Side-chain changes in a minibinder against a chemoreceptor zinc-binding protein

How does a small protein grip a helical surface on which greasy side chains lie among amides and charges? Covering nonpolar groups is generally favorable, but polar groups stripped of their water need new partners. That was the problem posed by this site on a chemoreceptor zinc-binding protein from Pseudomonadota.

Target sequence: MSAFFFQRINDHIQYLNRLQRALDKAEDFTCSTCHECKLGIWFDQEGKDEVTACGMDPQALAEPHTAFHDACFRALECRHAGDAAGERAAITEMYKHSNTLINLLMELDKAGQAKK

Starting binder, 63 residues: QSSEEIFSIWDEASKEIEKASDSEKKKIAKKALEEMKKIPVEGEFELEFFKQLFKTLLYFKNH

This is the structural model for those sequences.
């Protein structure tokens, strides 16, 4: 149980690192949707029920997760359009939603530990 | 770029933390955070995000 949410947090950090490197080096990057990463696959299949069992509204987790992926797409769209201000704003939103998401995953891990 | 440097510090520190004793883990994380603070960051959320990364790693290594 405890390893699962750490692995999902680390997956997220590695994705963000790869995207940030691509942005910094002007390299190609293919964004995934919130349904294509391991967290999204788990959430779509079993995670809504598990989140509910921990006392959290599944939408509270889904909203920042979706918003993160949407901000990633927007950052790349702005970069390709030459919109530096829009790109900076989207990157700020990426990190904001990442912070929210990671806090919620830690809360889920804590809630799972407390029920044991 | 400055974000690349921050992620490099994270990657190095996380590798060291996985090998270290519990008392050394906090020291490594604290040193890495101090190094990150020296790097100019344009977004306030980016800095707070990296502080959260090390808190998260220490949490899971102790649980």
């Amino acid at each position: 149980m405890s390893a699962f949410f750490f692995q999902r947090i680390n997956d997220h950090i590695q994705y963000l690192n790869r995207l940030q490197r691509a942005l910094d080096k002007a390299e190609d990057f293919t964004c995934s949707t919130c349904h294509e990463c391991k967290l999204g696959i788990w959430f779509d299949q079993e995670g809504k029920d598990e989140v509910t069992a921990c006392g959290m509204d599944p939408q509270a987790l889904a909203e920042p997760h979706t918003a993160f992926h949407d901000a990633c797409f927007r950052a790349l769209e702005c970069r390709h359009a030459g919109d530096a201000a829009g790109e900076r704003a989207a990157i700020t939103e990426m990190y904001k939603h990442s912070n929210t998401l990671i806090n919620l995953l830690m809360e889920l891990d804590k809630a799972g530990q407390a029920k044991k | 770029q400055s974000s690349e440097e921050i992620f490099s510090i994270w990657d190095e520190a996380s590798k060291e933390i996985e090998k270290a004793s519990d008392s050394e883990k906090k020291k490594i994380a604290k040193k890495a955070l101090e190094e990150m603070k020296k790097i100019p960051v344009e977004g306030e959320f980016e800095l707070e995000f990296f502080k959260q990364l090390f808190k998260t790693l220490l949490y899971f290594k102790n649980h």

All structures and binding effects described here were computed, and none was measured. The binder began with its first and third helices against the target. Each candidate was made from the parent, the best design up to that point, and compared with it.

Candidate 1. We begin in the binder's third helix, with L57M and F60G. L57 had rested on the target's F6, and F60 had covered the target's F5, F6, I9 and D109. The candidate ranked worse, and the parent stayed. No reliable binding position emerged. Glycine removes the whole ring and tends to loosen a helix, a plausible cost, although the methionine was not tested separately.

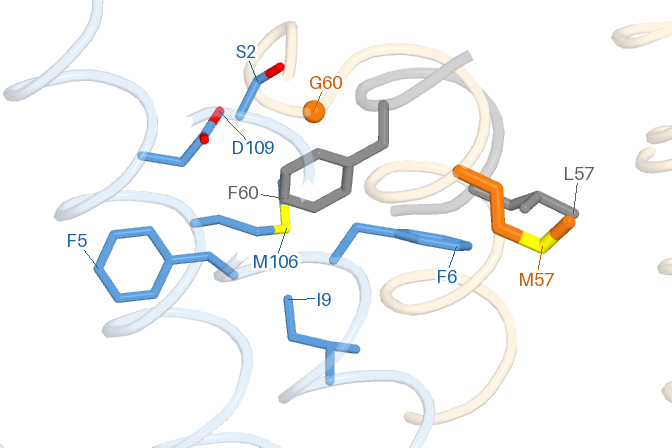
F60G and L57M on the parent's pose near the target's F5, F6 and I9, with old side chains gray, new ones orange and target residues blue. These views use one predicted model apiece and draw its polar contacts as dashes; the text goes by what most predictions agree on, which may be fewer bonds.

Candidate 2. Q52N and L53F altered two neighbors. Q52 had lain against the target's I102 and hydrogen-bonded to its N103, while L53 touched its I13. The pair was predicted to be damaging and was dropped. The binder's placement became uncertain, so we can only suppose that the shorter amide lost its reach or that the ring was too bulky.

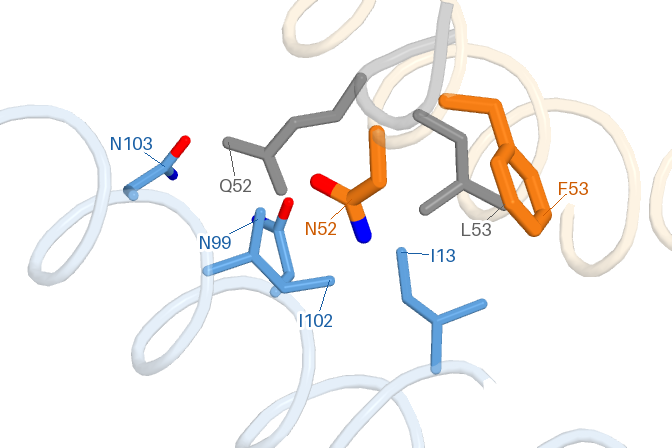
Q52N and L53F with the target's I13, N99, I102 and N103.

Candidate 3. Next came F49D and L53K. F49 had nestled among the target's L16, Y95, S98, N99 and I102, with L53 nearby on I13. This candidate was expected to be a weaker binder and was set aside. It had no trustworthy pose, perhaps because two charges now faced largely nonpolar surroundings that could not replace their water.

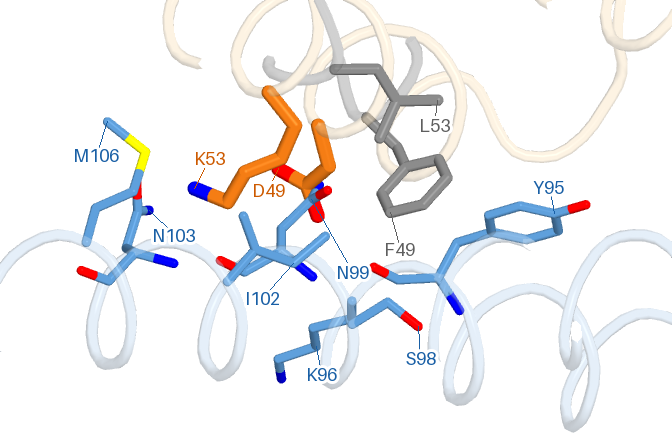
F49D and L53K on the parent's pose, near the target's Y95, S98, N99 and I102.

Candidate 4. L53N changed only the leucine that met the target's I13. The result was inferior by the score, leaving the starting design as parent. Once more the complex could not be modelled with confidence. Asparagine is close to leucine in shape but polar, which suggests that this position needed a hydrocarbon side chain.

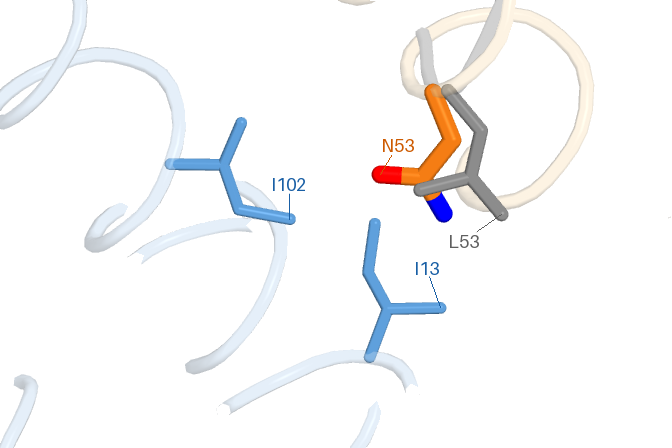
L53N with the target's I13 and I102.

Candidate 5. Now to the other helices, with S3R and K25Q. The binder's S3 had touched the target's Q20 and hydrogen-bonded to its D24; the binder's K25 had no lasting partner on the target. Together the changes were expected to enhance affinity greatly, and both entered the parent. R3 formed a salt bridge with the target's D24, hydrogen-bonded to N17 and lay along Q20 and R21, while Q25 remained out of contact. The binder also shifted, bringing its W10 onto the target's F6 and into a hydrogen bond with N10. Arginine's length and charge would suit this polar patch, but neither change was tried alone.

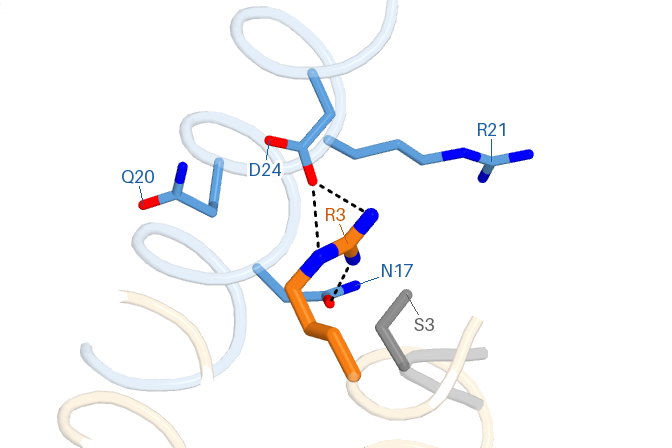
S3R with the target's N17, Q20, R21 and D24, the old binder overlaid on the new pose.

Candidate 6. E18L replaced a first-helix glutamate that had touched and hydrogen-bonded to the target's Q7. It was predicted to be advantageous and was carried forward. The leucine kept contact with Q7 and reached the target's F6 as well. Elsewhere, the binder's Q52 and Y59 gained hydrogen bonds to the target backbone at Y95 and K110, respectively. Covering an aromatic ring was probably worth more than the glutamate's hydrogen bond.

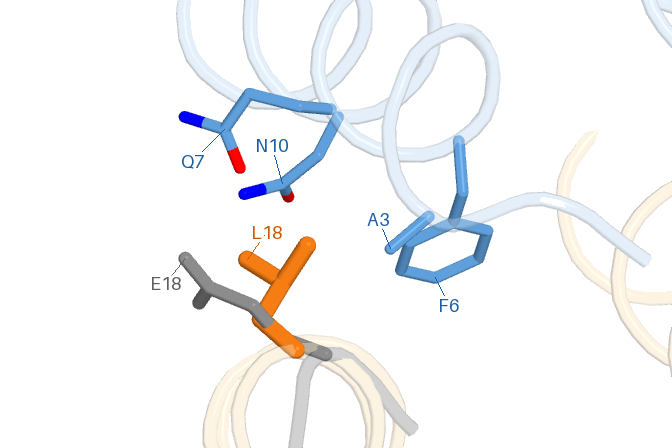
E18L with the target's A3, F6, Q7 and N10.

Candidate 7. D22E and H63Y lay at the fringe: D22 had grazed the target's M1, and H63 had brushed M1, K110 and Q113. The candidate ranked much worse and was not kept. Y63 settled on M1, E22 held no regular contact, and the binder moved, losing both backbone hydrogen bonds just gained. The faint original contacts hardly explain so large a drop.

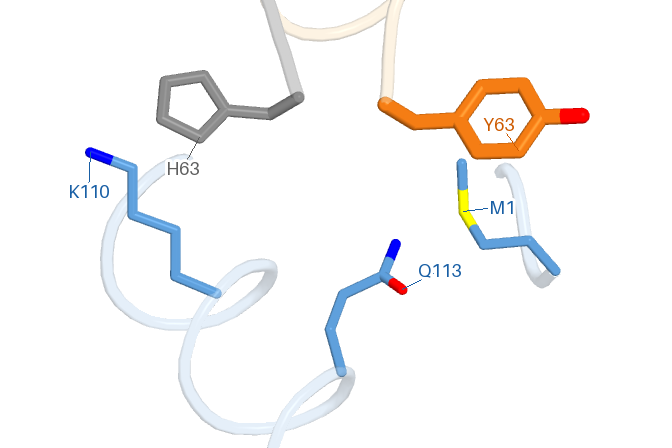
H63Y with the target's M1, K110 and Q113.

Candidate 8. L18E restored the glutamate, and F60V came with it. L18 had leaned on the target's F6 and Q7, and F60 on its M1 and F6. The combination was expected to reduce affinity sharply, so the parent stood. No dependable pose was found. This was simply candidate 5 plus F60V, and candidate 5 had docked, so valine seems to have been a poor substitute for the ring.

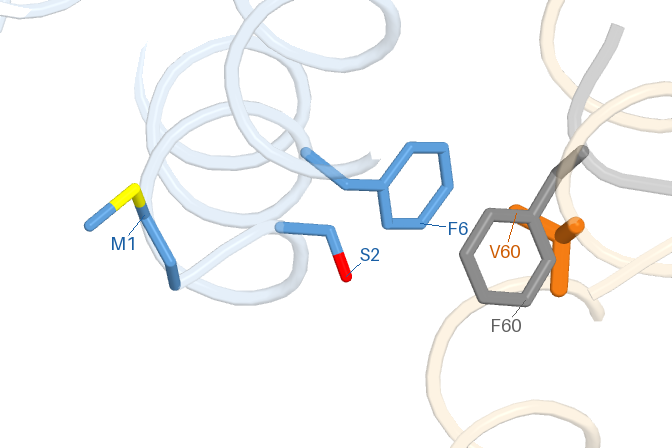
F60V with the target's M1, S2 and F6.

Candidate 9. E48L exchanged a third-helix glutamate that had rested against the target's Y95. It was far inferior by the score and was discarded. The leucine only skimmed the target's N99. The binder slid, its R3 lost the target's N17, R21 and D24, and its E4 came close to the like charge of D24. Glutamate may have helped set the docking position, though its contact does not show how. Trading it for leucine had worked very differently at position 18.

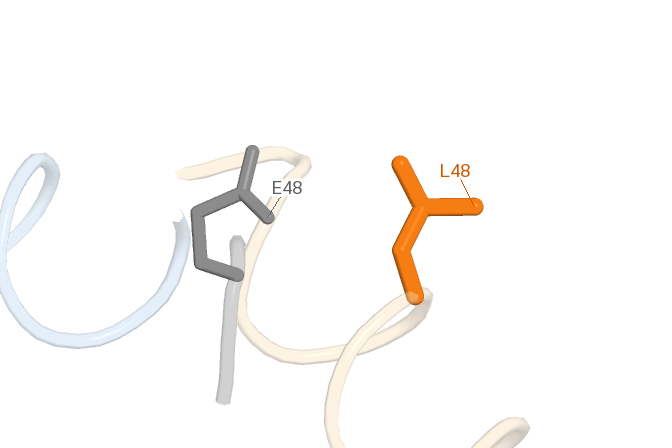
E48L, with the old binder overlaid on the new pose and no target residue near enough to draw.

Candidate 10. Consider E4R and Y59I. E4 had formed a salt bridge with the target's R21. Y59 had contacted the target's M1, M106 and D109, hydrogen-bonding to D109 and the backbone of K110. A much weaker binder was expected, and the parent was retained. In a shifted pose, R4 lay against R21 and near the target's K25, both positive, while I59 scarcely reached M1 and M106. R3 also lost its salt bridge. Charge repulsion and the missing tyrosine could each have contributed.

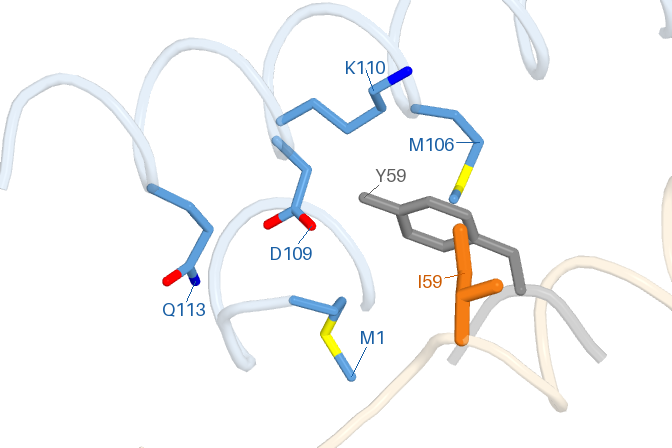
Y59I with the target's M1, M106, D109, K110 and Q113.

Candidate 11. S14T added a methyl group to a serine that touched the target's F6. The change was predicted to be tolerated, ranking about level with the parent, and was not adopted. T14 met both F6 and N10 on the target, but the binder's L18 lost F6, so gain and loss may have cancelled.

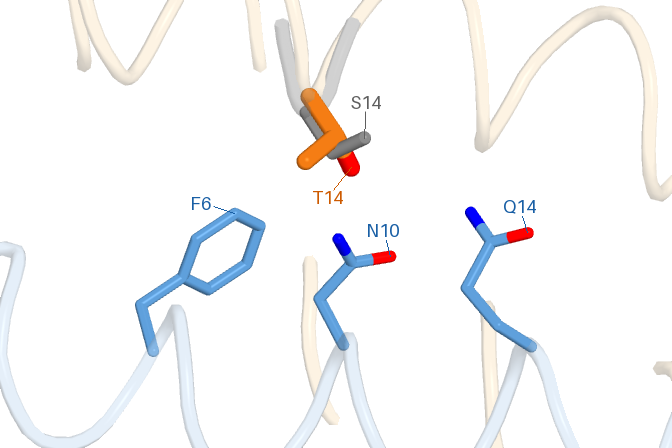
S14T with the target's F6, N10 and Q14.

Candidate 12. W10L and Y59M replaced two aromatics. W10 had spanned the target's F6, N10 and I13, hydrogen-bonding to N10; Y59 had held the region around the target's M106, D109 and K110. This pair was predicted to be severely damaging and went no further. The binder could not be placed reliably. Neither new side chain offers a broad ring or a hydrogen-bond donor, which may be why.

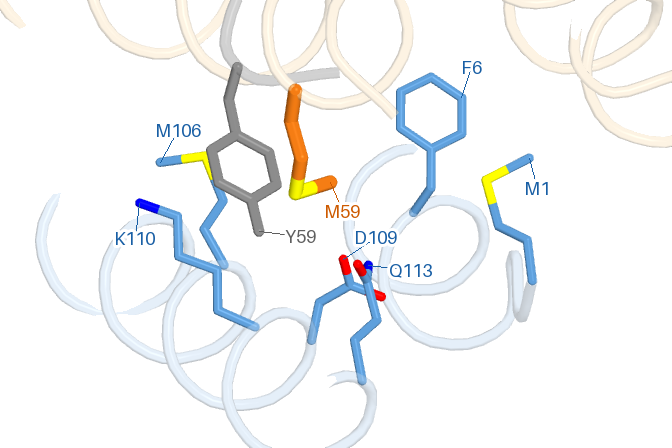
Y59M with the target's M1, F6, M106, D109, K110 and Q113.

Candidate 13. F7Y was paired with L53F. F7 had lain across the target's I13, Q14 and N17, and L53 also met I13. The candidate ranked far below the parent and was rejected. Its binding position was unresolved, as in candidate 2, which shared L53F. Crowding at I13 is a reasonable suspicion, but the added hydroxyl could also have mattered.

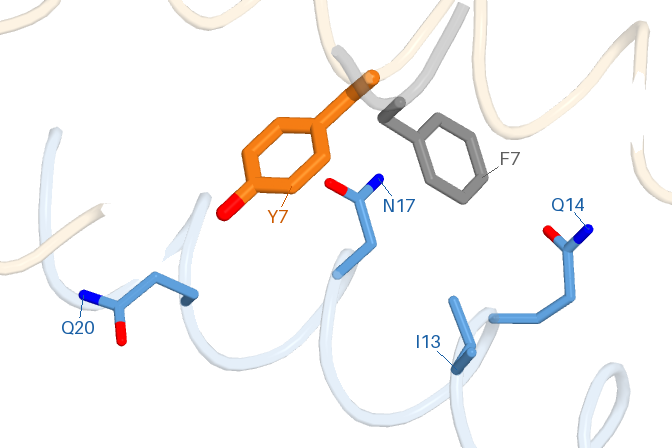
F7Y on the parent's pose, with the target's I13, Q14, N17 and Q20.

Candidate 14. W10L returned, this time with F49M. W10 had covered the target's F6, N10 and I13, and F49 its L16, N17 and Y95. The changes were expected to reduce affinity substantially, and neither was kept. L10 touched the same residues but lacked the hydrogen bond to N10. M49 met I13 and Y95, giving up L16 and N17, and the binder's R3 lost the target's N17 and R21. The slimmer side chains probably filled the interface less well.

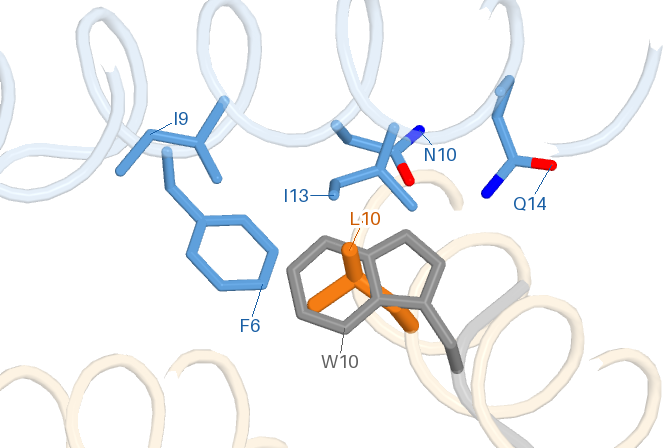
W10L with the target's F6, I9, N10, I13 and Q14.

Candidate 15. F49W enlarged the ring that sat against the target's L16, N17 and Y95. It was predicted to be highly damaging, and phenylalanine stayed. Locally, W49 looked well supplied, touching the target's I13, L16, Y95, S98, N99 and I102 and hydrogen-bonding to S98. But the binder moved: R3 lost the target's N17 and R21, and F7 lost Q14. Accommodating the larger ring apparently came at the first helix's expense.

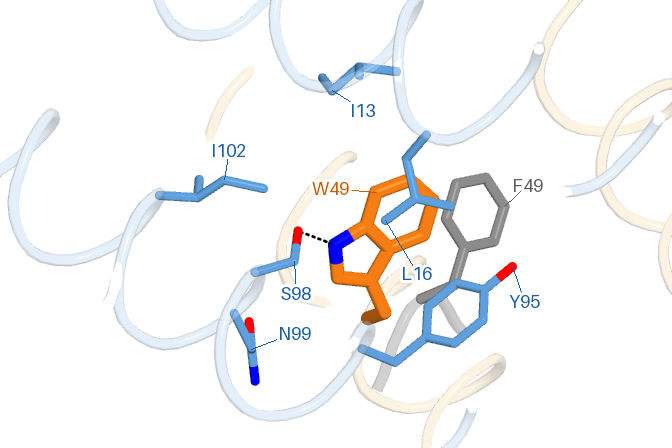
F49W with the target's I13, L16, Y95, S98, N99 and I102, the old binder overlaid on the new pose.

Candidate 16. Q52L and L53I revisited the third helix. Q52 had touched the target's S98 and I102, hydrogen-bonding to S98 and the backbone of Y95; L53 had rested on I13. The candidate was superior by the score and became the parent. L52 lay against S98, N99 and I102, and I53 kept I13. The binder's W10 gained the target's I9 as T56 lost it, and H63 settled on the target's K110. A better nonpolar fit may have outweighed the lost hydrogen bonds, although the two changes cannot be separated.

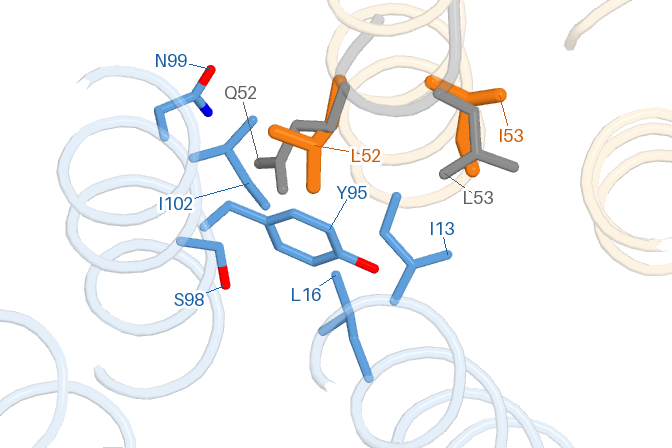
Q52L and L53I with the target's I13, L16, Y95, S98, N99 and I102.

Candidate 17. W10Y was combined with D22K. W10 had stretched over the target's F6, I9, N10 and I13, hydrogen-bonding to N10, while D22 only grazed its S2. This was expected to be a far weaker binder, and the parent remained. Y10 made just a glancing contact with I13, K22 found no stable partner, and the binder's D11 lost a hydrogen bond to the target's Q14. Tyrosine probably could not match tryptophan's coverage, though D22K may have added to the cost.

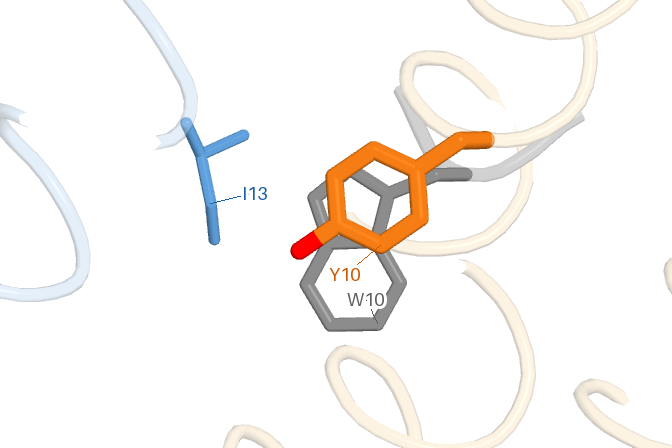
W10Y with the target's I13, the old binder overlaid on the new pose.

The best design overall was therefore candidate 16, carrying S3R, E18L, K25Q, Q52L and L53I. It ranked far better than the start, and its interface was predicted with confidence.

Final binder: QSREEIFSIWDEASKEILKASDSEQKKIAKKALEEMKKIPVEGEFELEFFKLIFKTLLYFKNH

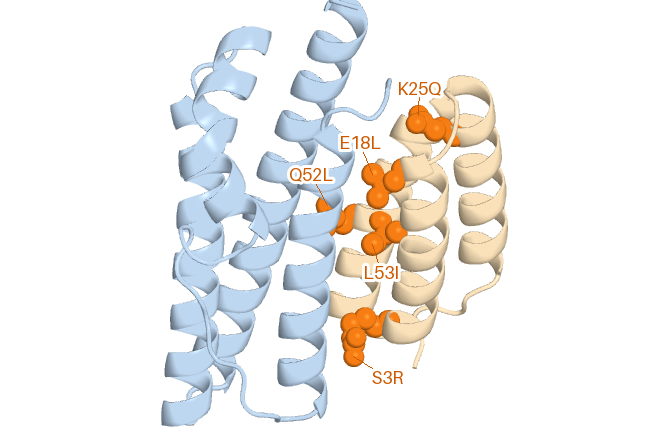
The final complex, with the target pale blue, the binder pale orange and side chains that differ from the start as orange spheres.

So what did this target want? The predictions favored nonpolar cover for its F6, I9 and I13, supplied by the binder's W10, L18, I53 and F60, with W10 also hydrogen-bonding to the target's N10. They favored a phenylalanine at binder position 49, against the target's L16 and Y95, and aliphatic side chains at 52 and 53, with L52 meeting the target's I102. The binder's F7 lay over the target's Q14 and N17.

Around this center, the favored designs matched charges and hydrogen bonds. The binder's R3 paired with the target's D24, and its E4 with R21. At the other end, its Y59 covered the target's M106 and hydrogen-bonded to D109 and the nearby backbone.

The predictions argued against asparagine at 53, tryptophan at 49, leucine at 48 and valine at 60. Less directly, since those changes came in pairs, they disfavored charges at 49 and 53, a ring at 53, a positive charge at 4, and smaller side chains at 10 and 59. Above all, they favored side chains that fitted locally while preserving the contacts of both helices.